An arginine on a helix is the most distinctive feature of this site, since it is one of only two charged side chains in a patch that is otherwise greasy or neutral. It belongs to a GIY-YIG nuclease family protein from bacteria, and the binder is a small helical protein of 82 residues. Every effect on binding described here comes from a computed score of the interface, and the structures are modelled too; nothing has been measured.

Target sequence: MTSGIYQLLIYLPYKVDIEIGKLGRFQFKSGYYVYTGSAMNGLESRITRHKRKQKRLHWHIDYLLEYAEIIDAVTYPTKDRLECAFNNRILLMQNCQIPVKYFGSSDCNCITHLLYFEEKPNIAP
Starting binder sequence: NEIIEELMEALAKSWIEAIAKVVGEEKLEELGRLAKKFLDDPEFLNKIAKFKVEFMENADDPEEQRKLFEEFLEWLKKKAAQ

Co-folded model of the target and the binder:
């Protein structure tokens, strides 16, 4: 099992209101989202699970993925705690917006791990 | 200006330009000289990301934006001196 950091490029084709677990109800604009997460029990297994449409909702991202499609995934095998650093590189990109604070960030000091772009961002390493 | 161009390439052109309008190119150059060796440093990335968010949330208050910049620059000076 390879642990590390992953980033999902997600496309939402239309505006939708979504209840994100206990975090609250939010309006999500159509466009592109980048989600940064970590996997302790295998990067490939975690990404495969995120791509399934029939699953028990557990993480905040699961609720968004009921309406949106993963169009790319990038992984960074590592034992280091670098989730926030990789997320912050995305946050610093041109035209990045924060759709929902505290999304997927309960284990770190990042404002959010879900970031929005009107046009498709380049997240390649 | 070579330092400012490097910052625009490493970070994002539009908010670097917004900072320059508020604090001037001289102050931005000082930030750039100190920051260039930390562009892959996780602590720096966290701090500058928080600065970006606070700066942009205060788009209608240039005096608060200047204060936020000076606080970030002072933090960066201390980090560079370590």
């Amino acid at each position: 099992m390879t642990s590390g950091i992953y980033q999902l490029l997600i496309y939402l084709p239309y505006k939708v209101d979504i209840e994100i677990g206990k975090l609250g109800r939010f309006q999500f604009k159509s466009g592109y989202y980048v989600y940064t997460g970590s996997a302790m029990n295998g990067l490939e297994s975690r990404i495969t699970r995120h791509k399934r449409k029939q699953k028990r909702l557990h993480w905040h991202i699961d609720y968004l993925l009921e309406y949106a499609e993963i169009i790319d995934a990038v992984t960074y095998p590592t034992k280091d705690r670098l989730e926030c650093a990789f997320n912050n590189r995305i946050l610093l990109m041109q035209n990045c917006q924060i759709p929902v604070k505290y999304f997927g960030s309960s284990d770190c000091n990042c404002i959010t791990h879900l970031l929005y772009f009107e046009e498709k961002p380049n997240i390649a390493p | 200006n070579e330092i400012i161009e490097e910052l625009m390439e490493a970070l994002a052109k539009s908010w670097i330009e917004a900072i320059a309008k508020v604090v001037g190119e001289e102050k931005l150059e000082e930030l750039g000289r100190l920051a260039k060796k930390f562009l892959d440093d996780p602590e720096f990335l966290n701090k500058i990301a928080k600065f970006k968010v606070e700066f942009m949330e205060n788009a209608d208050d240039p005096e608060e934006q200047r204060k936020l910049f000076e606080e970030f620059l002072e933090w960066l000076k201390k980090k560079a001196a370590q």

The arginine is target Arg89, and in the starting model binder Asp40 forms a salt bridge with it. Around it lie target leucines (Leu91, Leu92), small residues (Cys84, Ala85) and a rim of loops that includes Gln94, Lys101, Asn109 and Ile111. Each candidate below is compared with the parent sequence, meaning the best binder so far.

Problem: Weaker or stronger, by prediction: the binder with proline 42 to methionine, on helix 4?

Solution: Much weaker, as predicted, so the parent sequence stays. Binder Pro42 rests against target Ala85. With Met42 the model finds no placement it can trust, so the new contacts are unknown. One inference is that a longer, more flexible side chain suits the spot beside this small alanine poorly.

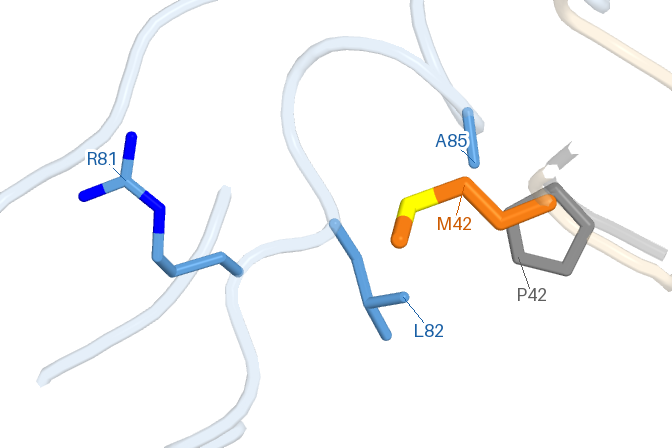
Close-up of proline 42 to methionine, with the old side chain in gray, the new one in orange and target residues Arg81, Leu82 and Ala85 in blue. These views use one predicted model apiece and draw its polar contacts as dashes; the description keeps to bonds found in a majority of the models.

Problem: A supervisor wants this checked: is the lysine 50 to histidine version, changed on helix 4, predicted to be a better binder than the parent sequence?

Solution: Yes, it is predicted to be the better binder, by a large margin, and it becomes the parent sequence. Binder Lys50 only grazes target Asn109. The His50 side chain hydrogen-bonds to the backbone of Asn109 and packs against target Ile111. Histidine probably suits this edge because it offers both a polar group and a flat ring.

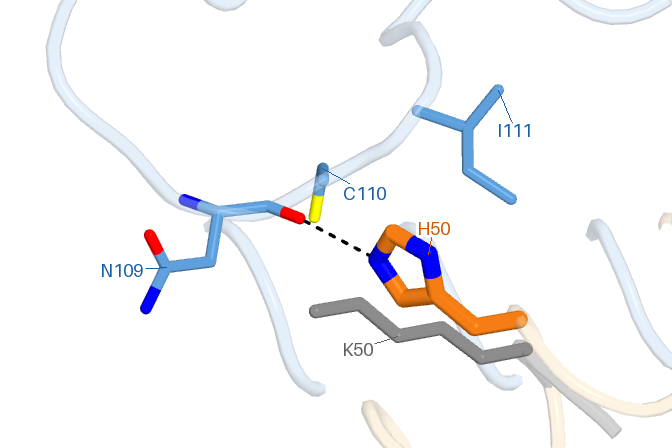
Close-up of lysine 50 to histidine, with target residues Asn109, Cys110 and Ile111.

Problem: Does the substitution alanine 49 to aspartate, on helix 4, weaken or strengthen predicted binding to the target?

Solution: It weakens it severely, by prediction, and the parent sequence is kept. Binder Ala49 packs against target Asn88 and Leu91. The Asp49 version has no reliable modelled pose. The likely trouble is a larger, negatively charged side chain where a small, nonpolar one sits against a leucine.

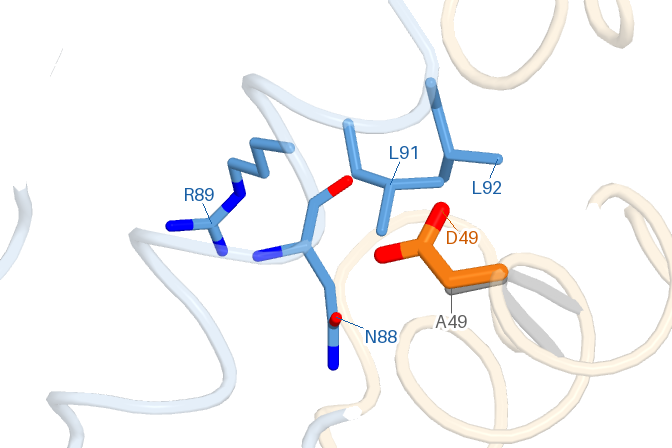
Close-up of alanine 49 to aspartate, the variant laid onto the earlier design's pose, with target residues Asn88, Arg89, Leu91 and Leu92.

Problem: Sort lysine 13 to histidine, on helix 2, into one of three predicted bins: stronger binder, weaker binder, or no change.

Solution: Weaker binder, by prediction, and plainly so; the parent sequence stands. The backbone of binder Lys13 hydrogen-bonds to target Gln94, whereas His13 merely brushes that residue. The lost bond fits the result, but it belongs to the backbone, so the contacts don't show why the side chain should matter.

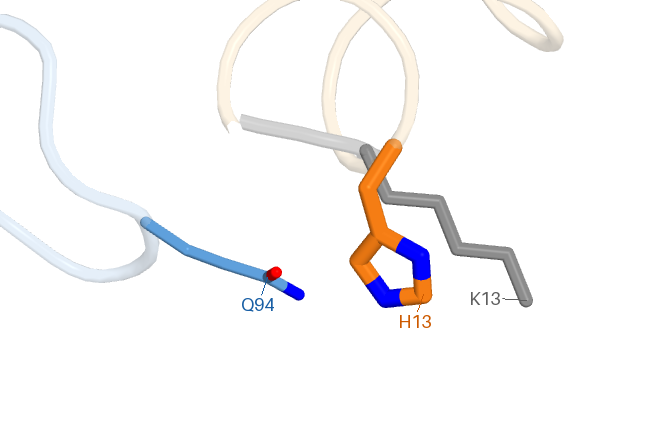
Close-up of lysine 13 to histidine, with target residue Gln94.

Problem: I'm worried leucine 45 to methionine, on helix 4, might wreck predicted binding. Should I be?

Solution: Yes, binding is predicted to worsen greatly, and the substitution is dropped. Binder Leu45 packs on target Ala85 and Arg89. No dependable pose emerges for Met45. Both side chains are greasy and similar in size, so the difference may lie in shape: leucine is branched and compact, methionine straight and flexible.

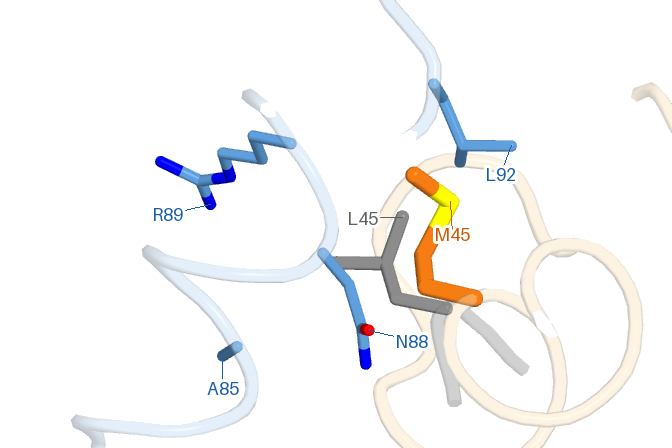
Close-up of leucine 45 to methionine, with target residues Ala85, Asn88, Arg89 and Leu92.

Problem: Weaker or stronger, by prediction: the binder with lysine 52 to tyrosine, on helix 4?

Solution: Much weaker, the model predicts, so the parent sequence goes on unchanged. The side chain of binder Lys52 hydrogen-bonds to the backbone of target Leu91 and Met93 and also packs on Leu92. Tyr52 leaves the model without a confident placement. Tyrosine has neither lysine's charge nor its long, flexible chain, which probably matters here.

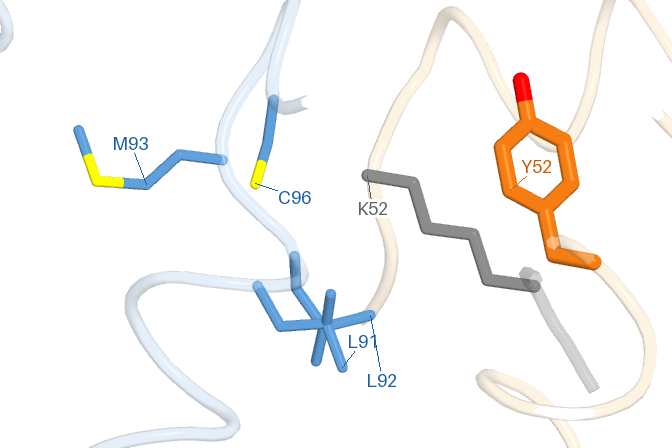
Close-up of lysine 52 to tyrosine, with target residues Leu91, Leu92, Met93 and Cys96.

Problem: A supervisor asks for a second opinion: does asparagine 46 to methionine, on helix 4, give a predicted better binder than the parent sequence?

Solution: Yes, it is the better binder by prediction, a plain gain, and it is the new parent sequence. Binder Asn46 makes only fleeting contact with target Asn88, Asn109 and Cys110. Met46 packs against Cys84, Asn109 and Cys110. A longer, greasier side chain likely covers this patch better.

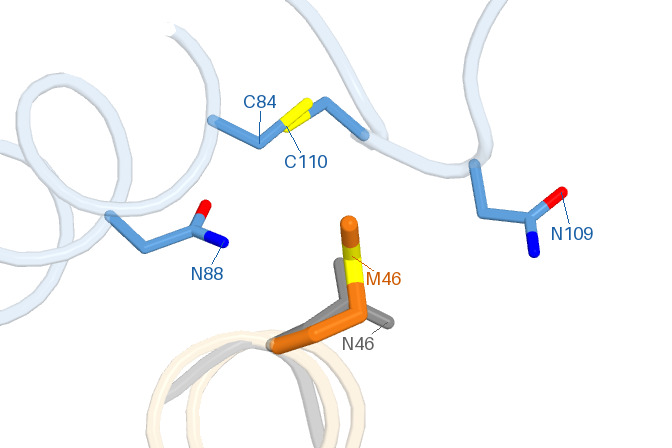
Close-up of asparagine 46 to methionine, with target residues Cys84, Asn88, Asn109 and Cys110.

Problem: Does alanine 10 to valine, on helix 1, weaken or strengthen predicted binding to the target?

Solution: Neither; predicted binding holds steady, and the parent sequence is retained. Neither Ala10 nor Val10 keeps a lasting contact with the target. Nearby, the backbone of binder Ala12 gains a hydrogen bond to the backbone of target Leu92, yet the score hardly moves. A position facing away from the target would be expected to tolerate such a small change.

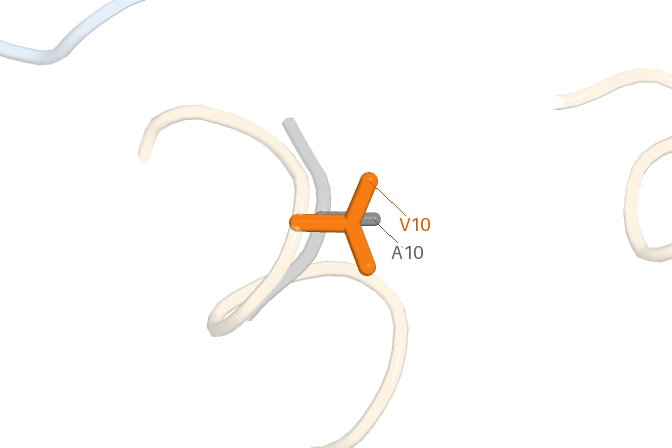
Close-up of alanine 10 to valine, with no target residue close enough to be drawn.

Problem: Sort lysine 13 to leucine, on helix 2, into a predicted bin: stronger binder, weaker binder, or no change.

Solution: Weaker binder, with a large predicted loss, so the parent sequence remains. Leu13 does gain packing on target Leu92, but the backbone bond from position 13 to Gln94 disappears. Neighboring Ser14 also loses both its hydrogen bonds to Gln94, one from its backbone and one from its side chain, and only packs there instead. The new greasy contact apparently doesn't repay the lost polar ones.

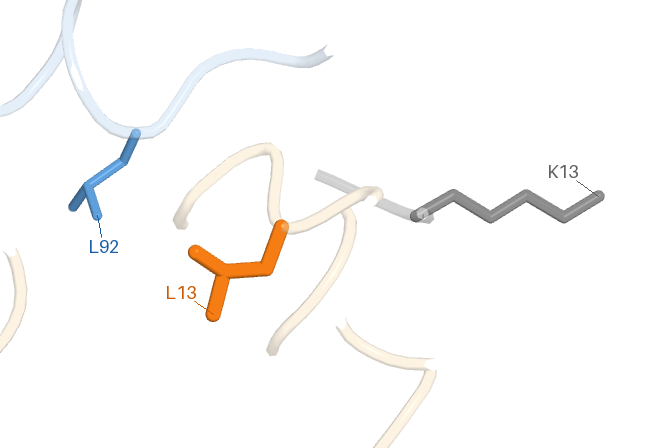
Close-up of lysine 13 to leucine, the old binder laid onto the new pose, with target residue Leu92.

Problem: I'm worried lysine 13 to tyrosine, at the same place on helix 2, might wreck predicted binding. Should I be?

Solution: Yes, binding is predicted to worsen, though less drastically than with leucine, and the parent sequence stays. Tyr13 just skims target Gln94, without the backbone hydrogen bond made at Lys13. The backbone bond from binder Ser14 to Gln94 goes as well. As with histidine and leucine here, the loss goes along with a weaker hold on Gln94.

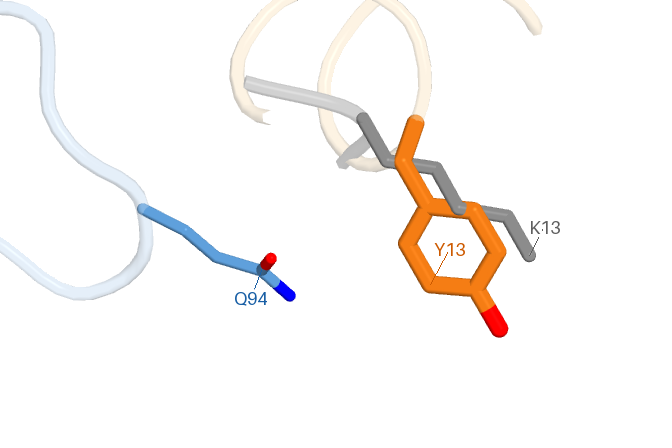
Close-up of lysine 13 to tyrosine, with target residue Gln94.

Problem: Weaker or stronger, by prediction: the binder with leucine 11 to alanine, on helix 1?

Solution: Weaker, by a plain predicted margin; the parent sequence is not replaced. Binder Leu11 packs on target Leu92, while Ala11 has only a faint touch on Gln94. Binder Trp15 gains a side-chain hydrogen bond to the backbone of Leu92, but Ser14 loses its backbone bond to Gln94 and Val53 its packing on Leu91. Alanine is probably too small to fill leucine's place.

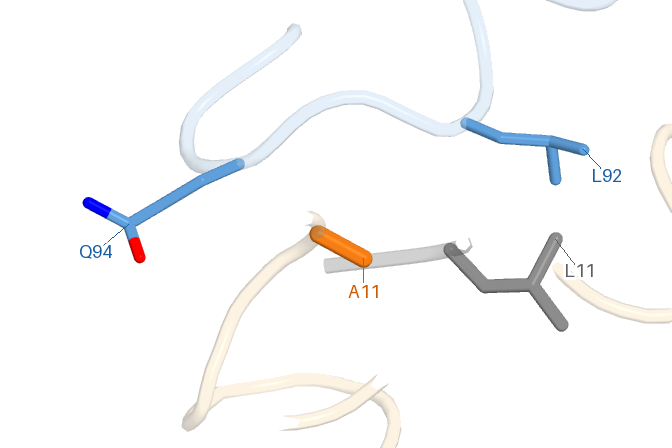
Close-up of leucine 11 to alanine, the old binder laid onto the new pose, with target residues Leu92 and Gln94.

Problem: A supervisor needs a verdict: is the lysine 52 to asparagine version, changed on helix 4, a better predicted binder than the parent sequence?

Solution: No, it is predicted to be a far poorer binder, and the parent sequence holds. Lys52 bonds through its side chain to the backbone of target Leu91 and Met93 and packs on Leu92. The modelled pose of the Asn52 version can't be trusted. Asparagine can hydrogen-bond, but it is shorter and uncharged; like tyrosine, it lacks lysine's reach combined with charge.

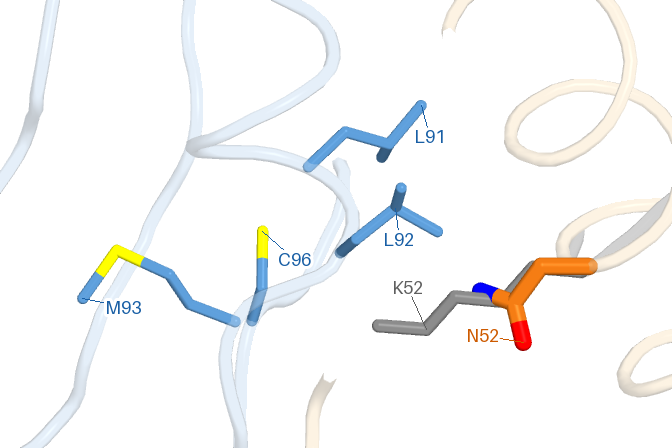
Close-up of lysine 52 to asparagine, with target residues Leu91, Leu92, Met93 and Cys96.

Problem: Does histidine 50 to lysine, on helix 4, weaken or strengthen predicted binding to the target?

Solution: It weakens it greatly, by prediction, so histidine remains in the parent sequence. His50 bonds to the backbone of target Asn109 and packs on Ile111; Lys50 keeps no steady contact with the target. This reversal, now made beside Met46, agrees with the earlier exchange. Lysine has no ring to lay against Ile111, which may be part of the cost.

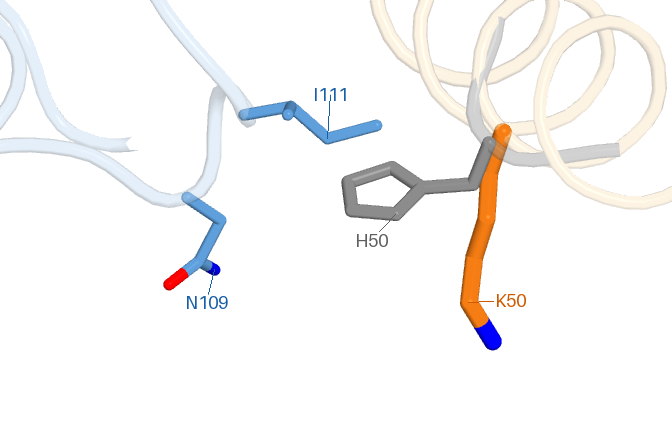
Close-up of histidine 50 to lysine, with target residues Asn109 and Ile111.

Problem: Sort glutamate 57 to lysine, on helix 4, into one of three predicted bins: stronger binder, weaker binder, or no change.

Solution: Weaker binder, by a large predicted margin; glutamate is kept. Binder Glu57 forms a salt bridge with target Lys101. Lys57 yields no convincing pose. The substitution puts a positive charge where a negative one faces a lysine, so repulsion is the likely reason.

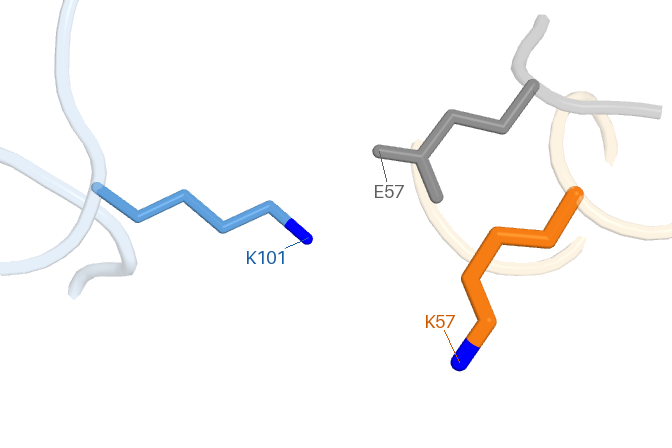
Close-up of glutamate 57 to lysine, with target residue Lys101.

Problem: I'm worried leucine 45 to serine, on helix 4, might wreck predicted binding. Should I be?

Solution: Yes, predicted binding worsens severely, and the parent sequence keeps its leucine. Leu45 packs on target Ala85 and Arg89, and the model can't settle where Ser45 would sit. Serine is small and polar, so it probably can't replace that packing. Methionine, though greasy, fares badly here too, which suggests that both greasiness and shape count.

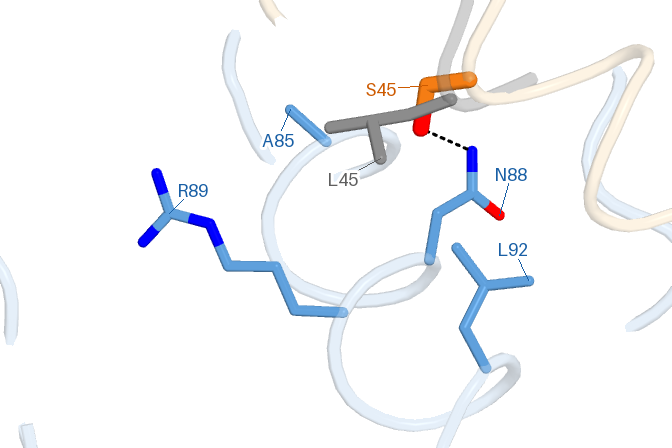
Close-up of leucine 45 to serine, with target residues Ala85, Asn88, Arg89 and Leu92.

Problem: Weaker or stronger, by prediction: the binder with isoleucine 48 to phenylalanine, on helix 4?

Solution: Much weaker, according to the prediction, so the parent sequence carries on. Both Ile48 and Phe48 pack on target Leu92. The losses lie elsewhere: Ser14 gives up both hydrogen bonds to Gln94, and Val53 its packing on Leu91. Perhaps the bulkier aromatic ring shifts the binder slightly.

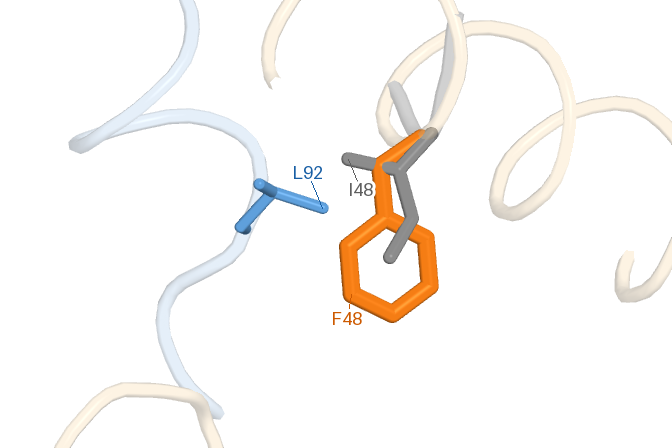
Close-up of isoleucine 48 to phenylalanine, with target residue Leu92.

Problem: A supervisor would like to know: is the valine 53 to methionine version, changed on helix 4, a better predicted binder than the parent sequence?

Solution: No, it is a much poorer binder by prediction, and valine stays. Val53 packs against target Leu91, Ile98 and Ile111. For Met53 the model offers no firm pose. The longer side chain may be too large for the space that compact valine fills.

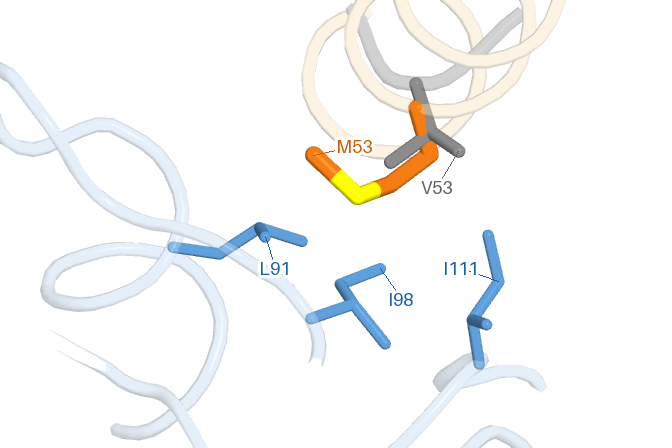
Close-up of valine 53 to methionine, with target residues Leu91, Ile98 and Ile111.

Problem: Does tryptophan 15 to phenylalanine, on helix 2, weaken or strengthen predicted binding to the target?

Solution: It strengthens it, by a plain predicted margin, and the substitution is carried forward. The contacts don't explain why: Trp15 packs on target Leu92, while Phe15 keeps no steady contact. Phenylalanine is smaller but still aromatic, and that is as far as the evidence goes.

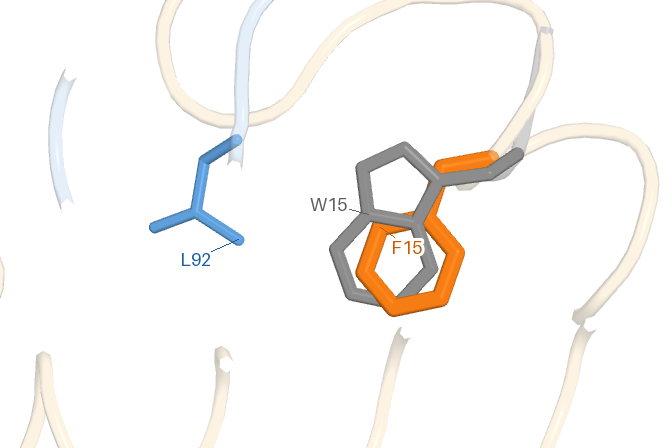
Close-up of tryptophan 15 to phenylalanine, with target residue Leu92.

The best binder overall is this last one, carrying His50, Met46 and Phe15, and it is predicted to be far better than the starting design.

Final binder sequence: NEIIEELMEALAKSFIEAIAKVVGEEKLEELGRLAKKFLDDPEFLMKIAHFKVEFMENADDPEEQRKLFEEFLEWLKKKAAQ

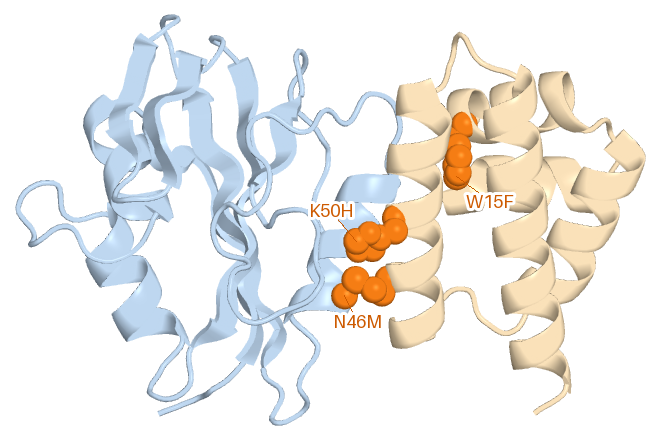
The whole final complex, with the target in pale blue, the binder in pale orange and the side chains that differ from the start as orange spheres.

What does this target want from a binder? The predictions favor a closely fitted helix 4. Compact, nonpolar side chains serve best of those tried at positions 45, 48, 49 and 53, against target Ala85, Asn88, Arg89, Leu91, Leu92, Ile98 and Ile111; extra bulk, added charge or lost greasiness is costly there. Proline is favored over methionine at 42. Position 52 calls for lysine, with its long, charged side chain, and position 57 for a negative charge facing Lys101. Near Asn109, histidine at 50 and methionine at 46 turn weak contacts into firm ones.

On the binder's other face of contact, the predictions favor leucine over alanine at 11 and lysine at 13, where every replacement tried loses the backbone bond to Gln94. Phenylalanine is favored at 15, for reasons still unclear, while position 10 tolerates valine. Asp40, facing Arg89, is never varied, so its salt bridge is a sensible feature to keep rather than a tested one.